# Shaping an antibody against a Thermococcus DUF1858 protein

Our target is a DUF1858 domain-containing protein from Thermococcus onnurineus, possibly just one domain of it. The site is largely helical and rich in lysine and arginine, with an acidic loop alongside.

Target sequence: MEVKECDDNLDEIIEDTNVAKLLRAYPQSLEILVKYGFSPLQNPAMRKTLARTVTLRQAKKLLGMSDEKFEKMMEELKKLEKRD

Starting antibody Fv: VH: QVQLQQSGAEVMKPGASVKISCKGTGYNFTYYYTEWVKQRPGHGLERIGEIILYENSINYNEKFRGKATFTADKSSKTAYMQLSSLTSEDSAVYYCARENYDSNAMDYWGQGTSVTVSS VL: DVLMTQTPLSLPVSLGDQASISCRSSQSLLNINGQNLLEWYLQKPGQSPKLLIYKASNRASGVPDRFSGSGSGTDFTLKISRVEAEDLGVYYCFQSLQYPFTFGGGTKLEIK

The two are predicted to dock like this:
Amino acid sequence: MEVKECDDNLDEIIEDTNVAKLLRAYPQSLEILVKYGFSPLQNPAMRKTLARTVTLRQAKKLLGMSDEKFEKMMEELKKLEKRD
Amino acid sequence: QVQLQQSGAEVMKPGASVKISCKGTGYNFTYYYTEWVKQRPGHGLERIGEIILYENSINYNEKFRGKATFTADKSSKTAYMQLSSLTSEDSAVYYCARENYDSNAMDYWGQGTSVTVSS
Amino acid sequence: DVLMTQTPLSLPVSLGDQASISCRSSQSLLNINGQNLLEWYLQKPGQSPKLLIYKASNRASGVPDRFSGSGSGTDFTLKISRVEAEDLGVYYCFQSLQYPFTFGGGTKLEIK
């Protein structure tokens, strides 16, 4: 049986970054995402199901988030990279 | 190599509690969900729920809320399921399994732990 | 809850025959990316279940190519092109799209 190990390394945070991978690489990202309207992620079942499926871009669309709000969120998220 | 090793068979009295262990080796235990599955003769497979330490997350199938309690220990790489207030309905084989992050499938399973609740 | 219905419940075959097992879900198993979150497991007598197919059509590592999965949405099929004695057991489909994640009732593959 060959199913590859999960890769928890995340080079950079971009619009196509998977939400669940983001949460695994940067646990602090949860507070930022919730601040910007991703409150369903406080529910572990939503983290297991929806977050594992969607990218940040897809989540923006599902939540109806404006471009301006999304860009501010991305700026805050990218600050997590610089802490490393 | 990935391996899940479960604790041995249990024979219990009604009303008691039992705790089943599942030790995961050969992978980064904290980063994977550990799934729990019940199999009664004639009832097929039923997913009980899951735990993952990295996210501090536990999800139960609502049917088993209050019946099953999950814990895990990072240092021993062991997940536990406690079953409370045992009845004959709890007599089953219980499996743990690792969920692969990329496939979302249970790619490695423990050998099973038989629980028998005597009437 | 998503109801998973397998047919047949029991499938007697001769060695070398093709076998076909059906799984229907009460709701579509397609996610937003067009993937079907449907798995097939085989439980051989006296053993733990083992993963055969994930995301409807992908064989797990080490699974012989005589096993193939197909289907989309609500209707899925597992085919075994030439049944061998080691294929005997109970086959379960499983959906991991929507909580609670649920198994089908099982299909027992047995020799005539």
């Amino acid at each position: 049986m060959e199913v590859k190990e999960c890769d928890d390394n995340l080079d950079e945070i971009i619009e196509d970054t998977n939400v669940a991978k983001l949460l695994r690489a940067y646990p602090q990202s949860l507070e930022i995402l919730v601040k910007y309207g991703f409150s369903p992620l406080q529910n572990p079942a939503m983290r297991k199901t929806l977050a594992r499926t969607v990218t940040l871009r897809q989540a923006k669309k599902l939540l109806g988030m404006s471009d301006e709000k999304f860009e501010k969120m991305m700026e805050e998220l990218k600050k997590l990279e610089k802490r490393d | 190599q990935v391996q899940l090793q479960q604790s041995g068979a249990e024979v219990m009295k009604p009303g008691a509690s039992v705790k089943i262990s599942c030790k995961g080796t050969g992978y980064n235990f904290t980063y994977y969900y550990t799934e729990w599955v019940k199999q009664r003769p004639g009832h097929g497979l039923e997913r009980i729920g899951e735990i993952i330490l990295y996210e501090n997350s536990i999800n139960y199938n609502e049917k088993f809320r209050g019946k099953a309690t999950f814990t895990a220990d990072k240092s021993s790489k062991t997940a536990y399921m406690q079953l409370s207030s045992l009845t004959s309905e709890d007599s089953a084989v219980y499996y743990c399994a690792r969920e692969n992050y990329d496939s979302n499938a249970m790619d490695y399973w423990g050998q099973g732990t038989s629980v028998t609740v005597s009437s | 809850d998503v109801l998973m219905t397998q047919t047949p419940l029991s499938l007697p075959v001769s060695l070398g025959d093709q076998a076909s097992i059906s799984c229907r879900s009460s709701q579509s198993l397609l996610n937003i990316n067009g993937q079907n979150l449907l798995e097939w497991y085989l439980q051989k007598p006296g053993q733990s279940p083992k993963l055969l197919i994930y995301k409807a059509s992908n064989r797990a590592s080490g699974v012989p190519d005589r096993f193939s999965g197909s289907g989309s949405g609500t209707d899925f099929t597992l085919k075994i092109s030439r049944v061998e004695a080691e294929d005997l057991g109970v086959y379960y489909c499983f959906q991991s799209l929507q909580y609670p994640f649920t198994f089908g009732g099982g299909t027992k593959l047995e020799i005539k």

All structures and binding effects here come from computation, not experiment. H: and L: mark the antibody's heavy and light chains, each numbered sequentially; residues without a prefix belong to the target.

At the outset, heavy-chain glutamates pair with Arg47, Lys48 and Arg52, tyrosines meet Glu5, Asp8 and Arg24, and the light chain reaches Thr53. We compare each candidate with the baseline, the best design so far.

## H:Y32L, H:S57M and H:E99D

The predicted effect of these mutations is negative. In the baseline, H:Tyr32 in CDR-H1 hydrogen-bonds to Glu5, H:Ser57 in CDR-H2 to Arg47, and H:Glu99 in CDR-H3 forms salt bridges with Lys48 and Arg52. Leucine and methionine lack the hydroxyls, and aspartate has less reach. These are only possible causes, since the candidate cannot be placed reliably on the target.

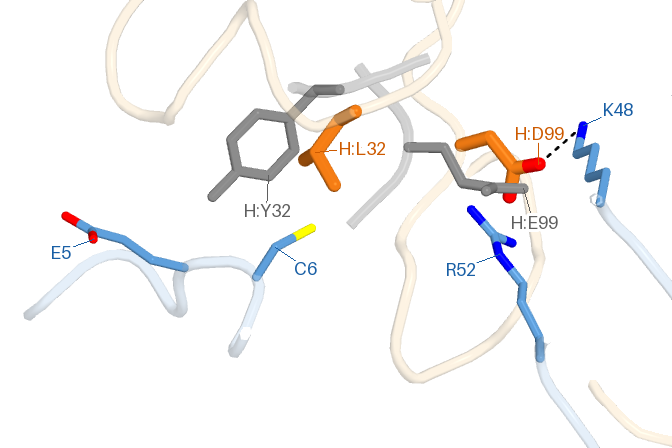
H:E99D and H:Y32L near Glu5, Lys48 and Arg52, with old side chains gray, new ones orange and target residues blue. Dashes in these pictures mark polar contacts in a single prediction; only those that persist from model to model count as bonds in the text.

## H:I52S, H:S103T and L:I32S

This candidate is expected to be a weaker binder. L:Ile32 in CDR-L1 normally rests against Thr53 and Leu62, while H:Ile52 only grazes Arg24 and H:Ser103 has no lasting partner. Trading isoleucines for serines may remove useful nonpolar surface, but the new binding arrangement is too uncertain to tell. We keep the baseline.

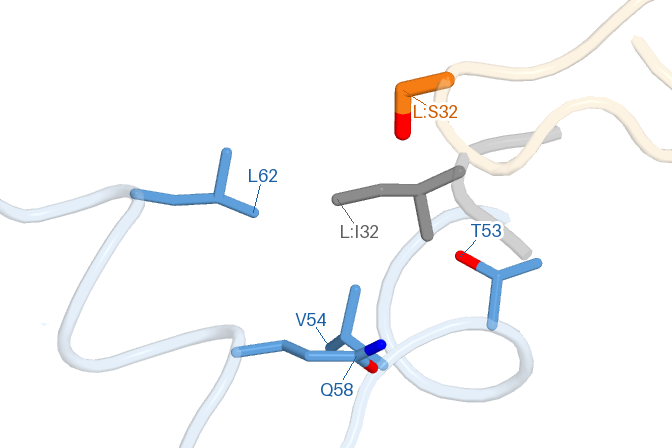
L:I32S beside Thr53, Val54, Gln58 and Leu62.

## H:S57L, H:N59W and L:N33Q

Here the modelled interface deteriorates, so nothing carries forward. All the original side chains make hydrogen bonds: H:Ser57 to Arg47, H:Asn59 to the Ala45 backbone, and L:Asn33 to Gln58 and the Thr53 backbone. Larger replacements may not suit that geometry, though we have no dependable model of their contacts.

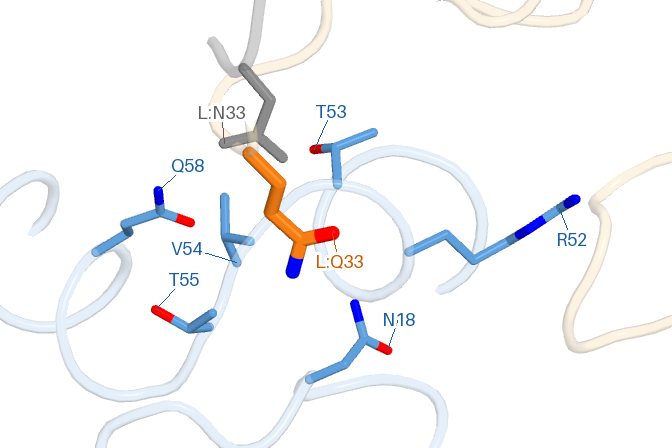
L:N33Q near Thr53 and Gln58.

## H:E50L, H:Y54W and H:Y101V

Together these mutations are predicted to destabilize the complex, and the baseline stays. H:Glu50 forms a salt bridge with Lys48, which leucine cannot do. H:Tyr54 lies against Arg24 and Pro27, while H:Tyr101 covers Ala20, Lys21 and Arg24. Losing the acid is one plausible cause, but the candidate's position on the target is unresolved.

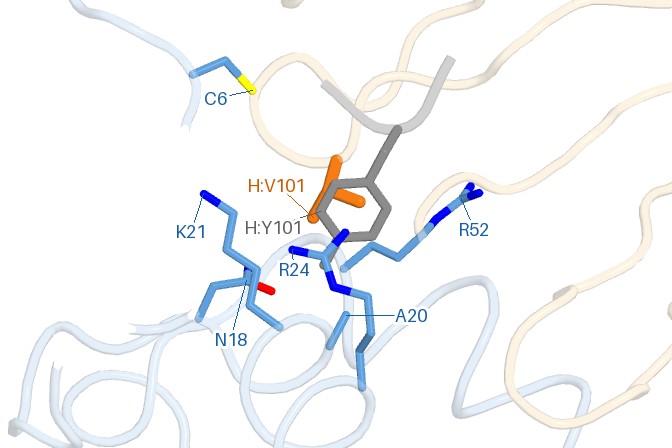
H:Y101V near Asn18, Ala20, Lys21 and Arg24.

## H:N59Y and H:E99W

The modelled interaction gets much weaker, and we set this pair aside. Bulky rings replace the asparagine that bonds to the Ala45 backbone and the glutamate that pairs with Lys48 and Arg52. Crowding and lost charge are both conceivable; no trustworthy arrangement emerges to distinguish them.

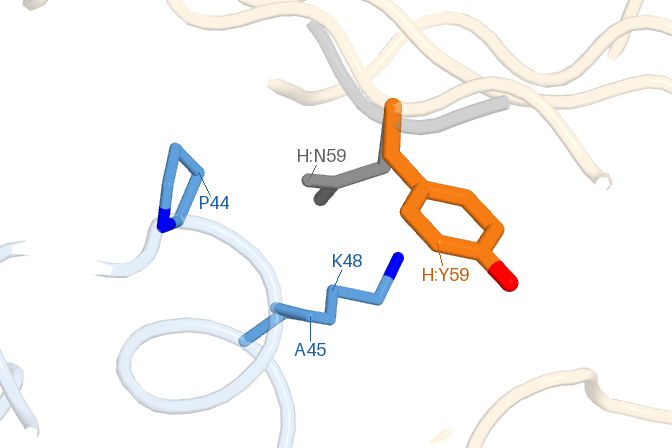
H:N59Y near Pro44, Ala45 and Lys48, with the candidate overlaid on the baseline's pose.

## H:Y31W, H:D102N and L:Y99M

With these mutations, the modelled interface improves. H:Tyr31 touches Asp8; tryptophan instead lies against Glu5 and Arg24, keeping the backbone hydrogen bond to Arg24. In CDR-L3, methionine retains the tyrosine's Ala45 contact and adds Lys48. Position H:102 only brushes Lys21 either way. Elsewhere, H:Glu55 gains a salt bridge to Arg24.

A broad ring and a flexible chain may both suit the long hydrocarbon stems of arginine and lysine, although we cannot divide the credit. This becomes our baseline.

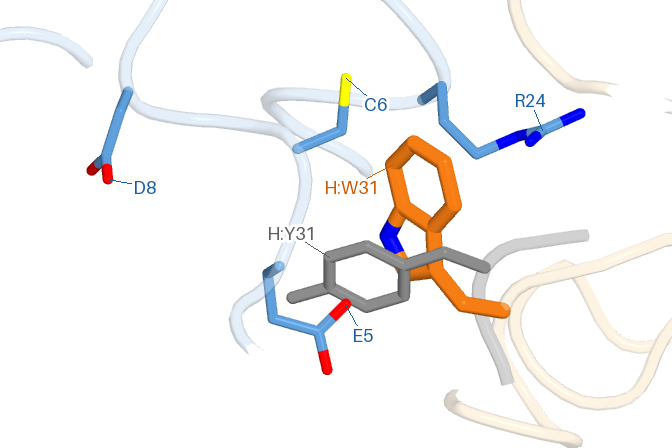
H:Y31W beside Glu5, Asp8 and Arg24.

## H:Y54V, H:Y101S and H:N102D

The predicted effect is positive. H:Val54 keeps contact with Arg24 but gives up the tyrosine's hydrogen bond and Pro27 contact. H:Ser101 only skims the arginine that its predecessor leans on. The restored H:Asp102 pairs with Lys21, despite sitting near the like charges of Asp7 and Asp8.

Meanwhile, H:Glu99 gains a salt bridge to Arg24 and H:Trp31 reaches Ala25. Perhaps the smaller side chains let their neighbors settle more closely. All three mutations carry forward.

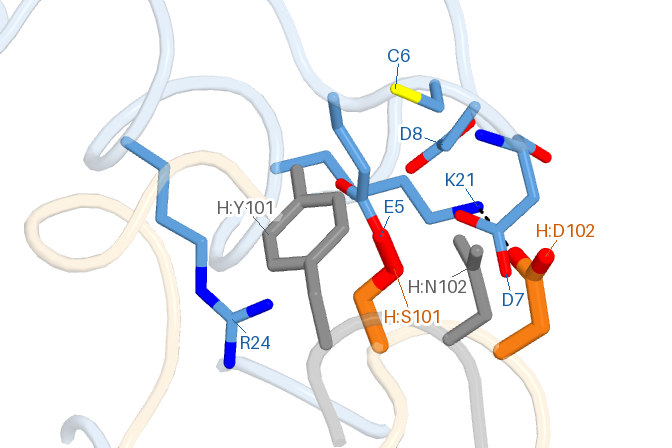
H:Y101S and H:N102D near Asp7, Asp8, Lys21 and Arg24.

## H:E55F, H:S57D and H:N104Y

This combination is predicted to stabilize the complex. H:Glu55 bridges Arg24 and Arg47, whereas phenylalanine lies against Leu23 and Arg24. H:Asp57 turns the serine's hydrogen bond with Arg47 into a salt bridge and touches Pro44. H:Tyr104 keeps the asparagine's Arg52 contact and adds a hydrogen bond to its backbone.

Notice the apparent division of labor: position H:57 takes over the charge pairing, leaving H:55 to cover nonpolar surface. We adopt the whole set.

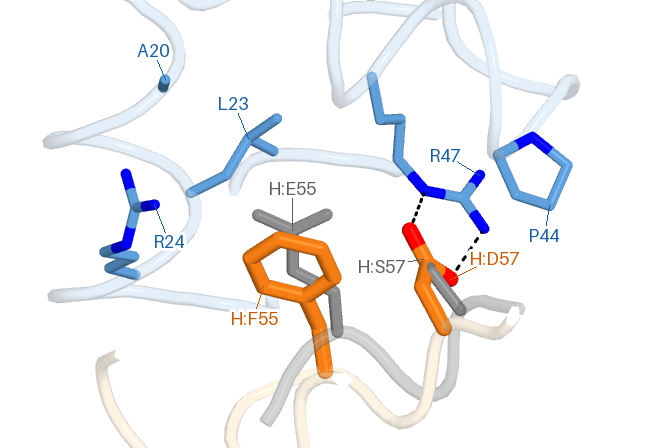
H:E55F and H:S57D near Leu23, Arg24, Pro44 and Arg47.

## H:R98K and H:D102L

The modelled interaction gets stronger with this CDR-H3 pair. Where H:Arg98 hardly reaches Glu5, lysine rests against it and forms a salt bridge. H:Leu102 exchanges the aspartate's Lys21 bridge for contact with Asp7. H:Trp31 also reaches Asn9, and H:Phe55 reaches Pro27.

H:Glu99 loses its bridges to Lys48 and Arg52, so a better fit along the acidic loop seems to outweigh those losses. This is the new baseline.

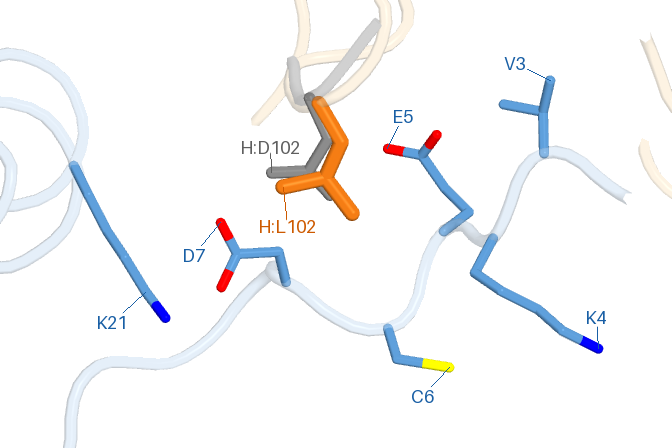
H:D102L near Glu5, Asp7 and Lys21.

## H:D57N, H:L102S and L:L97K

We get a strongly negative predicted effect. H:Asn57 hydrogen-bonds to Arg47 and the Pro44 backbone, but the salt bridge is gone. H:Ser102 loses the leucine's hold on Asp7, while L:Lys97, like leucine, scarcely meets Thr49. The antibody shifts, and H:Trp31 leaves Asp7. The new hydrogen bonds apparently cannot compensate, and the baseline stands.

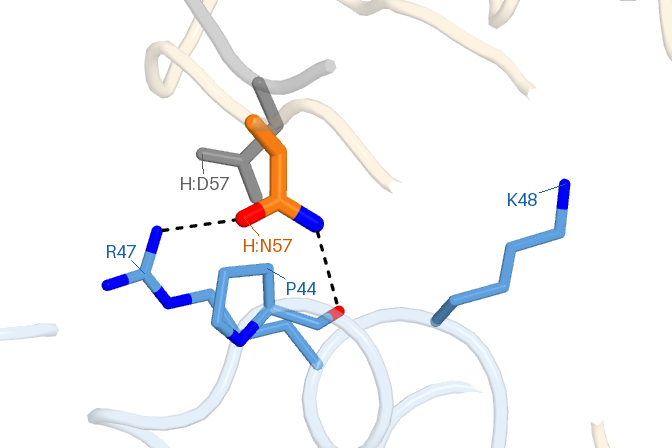
H:D57N beside Pro44, Arg47 and Lys48.

## H:F55E, L:S96M and L:L97Q

This candidate is expected to be a far weaker binder, and we leave it behind. H:Glu55 makes a salt bridge with Arg24 but loses the phenylalanine's Pro27 contact. L:Met96 gives up the serine's hydrogen bonds to Arg52, and position L:97 stays peripheral. H:Trp31 loses Asp7 even as H:Glu99 regains Lys48 and Arg52. Added salt bridges, it seems, need not make a better interface.

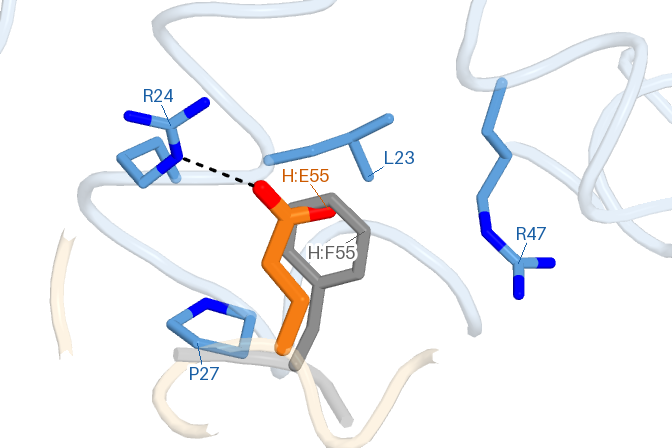
H:F55E near Leu23, Arg24, Pro27 and Arg47.

## H:W31R, H:S103I and H:Y104N

The modelled interface deteriorates. In the current baseline, H:Trp31 spans Asp7, Asp8, Asn9, Arg24 and Ala25. Arginine pairs with Asp8 and bonds to the Arg24 and Ala25 backbones, but covers less surface. H:Asn104 still touches Arg52 without the tyrosine's backbone bond, and H:103 remains unengaged. Broad coverage may matter more here than matching charge, so we keep the baseline.

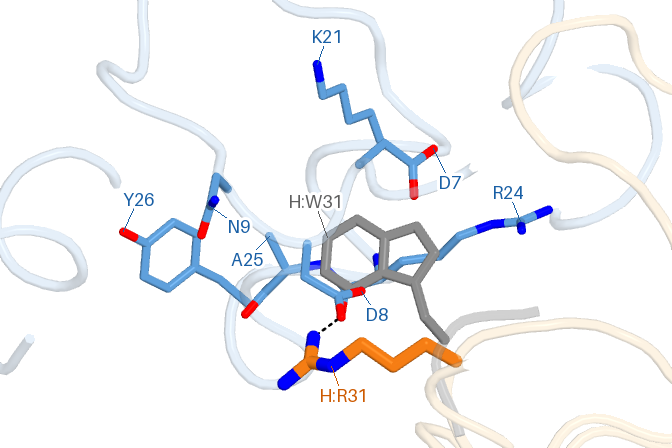
H:W31R near Asp7, Asp8, Asn9, Arg24 and Ala25.

## H:S101P and H:Y104K

These mutations are predicted to destabilize the complex substantially. H:Pro101, like serine, makes only glancing contact. H:Lys104 still touches Arg52 but loses the hydrogen bond to its backbone and brings a like charge. H:Trp31 also loses Asp7 and Asn9, possibly because proline reshapes the neighboring CDR-H3. Neither mutation is kept.

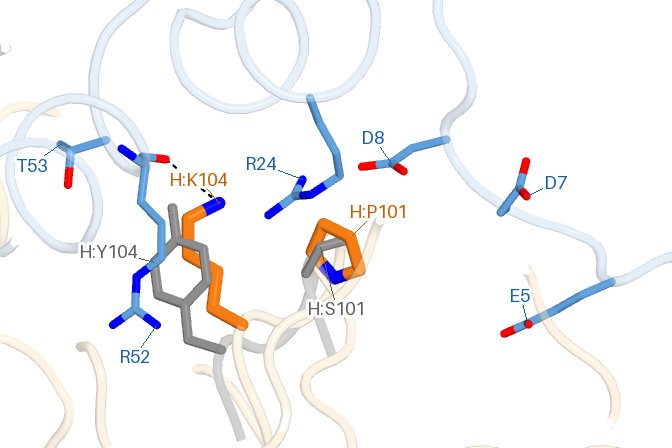
H:Y104K and H:S101P near Asp7, Arg24, Arg52 and Thr53.

## H:W31S, L:S96E and L:L97I

Here the modelled interaction gets weaker. H:Ser31 just grazes Arg24, abandoning the tryptophan's broad footprint. L:Glu96 replaces the serine's side-chain hydrogen bond to Arg52 with a salt bridge, and L:Ile97 loses a faint Thr49 contact. H:Glu99 swaps Arg24 for Lys48 and Arg52. The missing ring is the likeliest explanation, though it is not tested alone. The baseline holds.

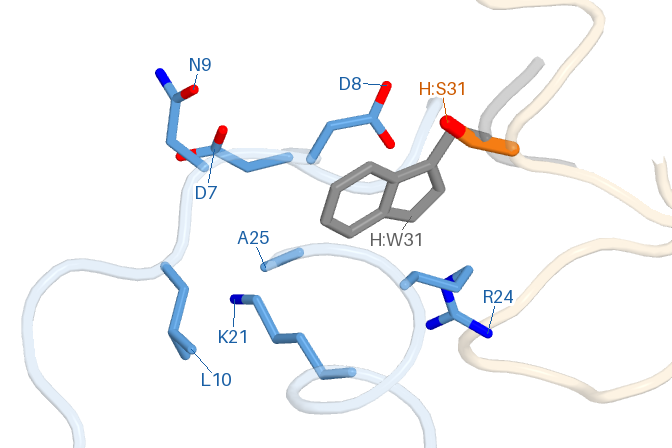
H:W31S near Asp7, Asp8, Asn9 and Arg24.

## H:D107E, L:Y54V and L:L97F

The predicted effect is strongly negative. H:Asp107 sits near the like charge of Glu5, while its replacement has no steady contact. Framework position L:54 stays off the target, and L:97 only brushes Thr49 before and after. These direct contacts do not explain the outcome. An indirect change is possible, since H:Trp31 loses its hydrogen bonds to Asp7 and Arg24. We retain the baseline.

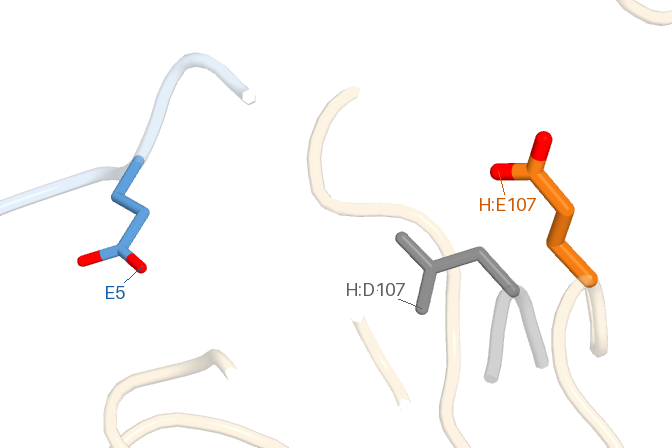
H:D107E and the target's Glu5.

## H:Y32E, H:D57M and H:L102Y

This set is expected to yield a much weaker binder. H:Tyr32 bonds to Glu5 and touches Asp8, so glutamate could meet repulsion there. Methionine cannot keep the H:Asp57 salt bridge to Arg47, and tyrosine may crowd the place where H:Leu102 meets Asp7. With no reliable placement for the candidate, these remain inferences. The baseline is unchanged.

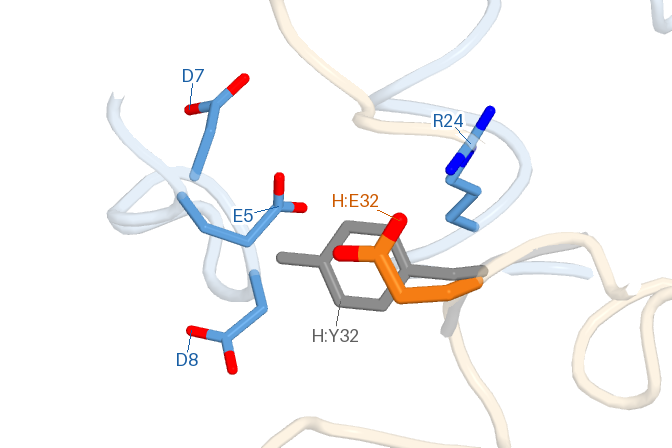
H:Y32E near Glu5, Asp7, Asp8 and Arg24, with the candidate overlaid on the baseline's pose.

## The resulting antibody

The best design carries H:Y31W, H:Y54V, H:E55F, H:S57D, H:R98K, H:Y101S, H:D102L, H:N104Y and L:Y99M. Its interface is modelled with confidence, and it is expected to be a far stronger binder than the starting antibody.

Final sequence: VH: QVQLQQSGAEVMKPGASVKISCKGTGYNFTWYYTEWVKQRPGHGLERIGEIILVFNDINYNEKFRGKATFTADKSSKTAYMQLSSLTSEDSAVYYCAKENSLSYAMDYWGQGTSVTVSS VL: DVLMTQTPLSLPVSLGDQASISCRSSQSLLNINGQNLLEWYLQKPGQSPKLLIYKASNRASGVPDRFSGSGSGTDFTLKISRVEAEDLGVYYCFQSLQMPFTFGGGTKLEIK

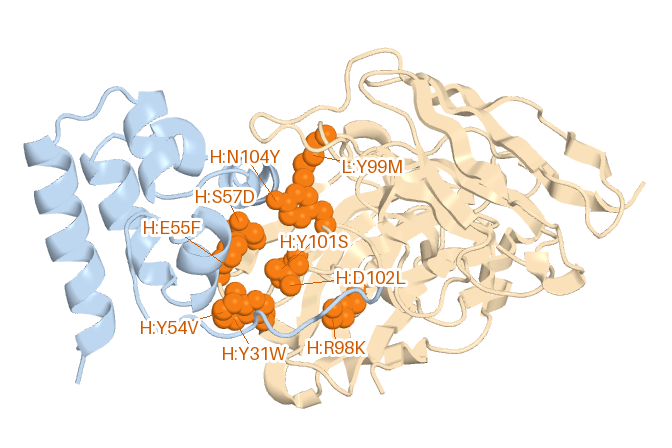
The final complex, with the target pale blue, the antibody pale orange and side chains that differ from the start shown as orange spheres.

## What this target wants

The predictions favor broad coverage of the acidic loop and Arg24. That means a large aromatic at H:31, tyrosine at H:32 and lysine at H:98 for Glu5, and leucine at H:102 against Asp7. Around Arg24, they favor phenylalanine at H:55, reaching Leu23 and Pro27, with compact residues at H:54 and H:101.

On the basic side, the preferred design places acids at H:35 and H:50 for Lys48 and at H:57 for Arg47. H:Tyr104 and L:Ser96 hydrogen-bond to Arg52, small polar H:Asn59 and L:Asn33 meet the target's backbone, and L:Met99 and L:Phe101 cover Lys48 and Thr49.

The predictions argue against shrinking H:31, putting bulky rings at H:59, removing the H:57 charge, or gaining salt bridges at the cost of contact with the acidic loop. Because the mutations always come in groups, these preferences are firmer for the combinations than for any single residue.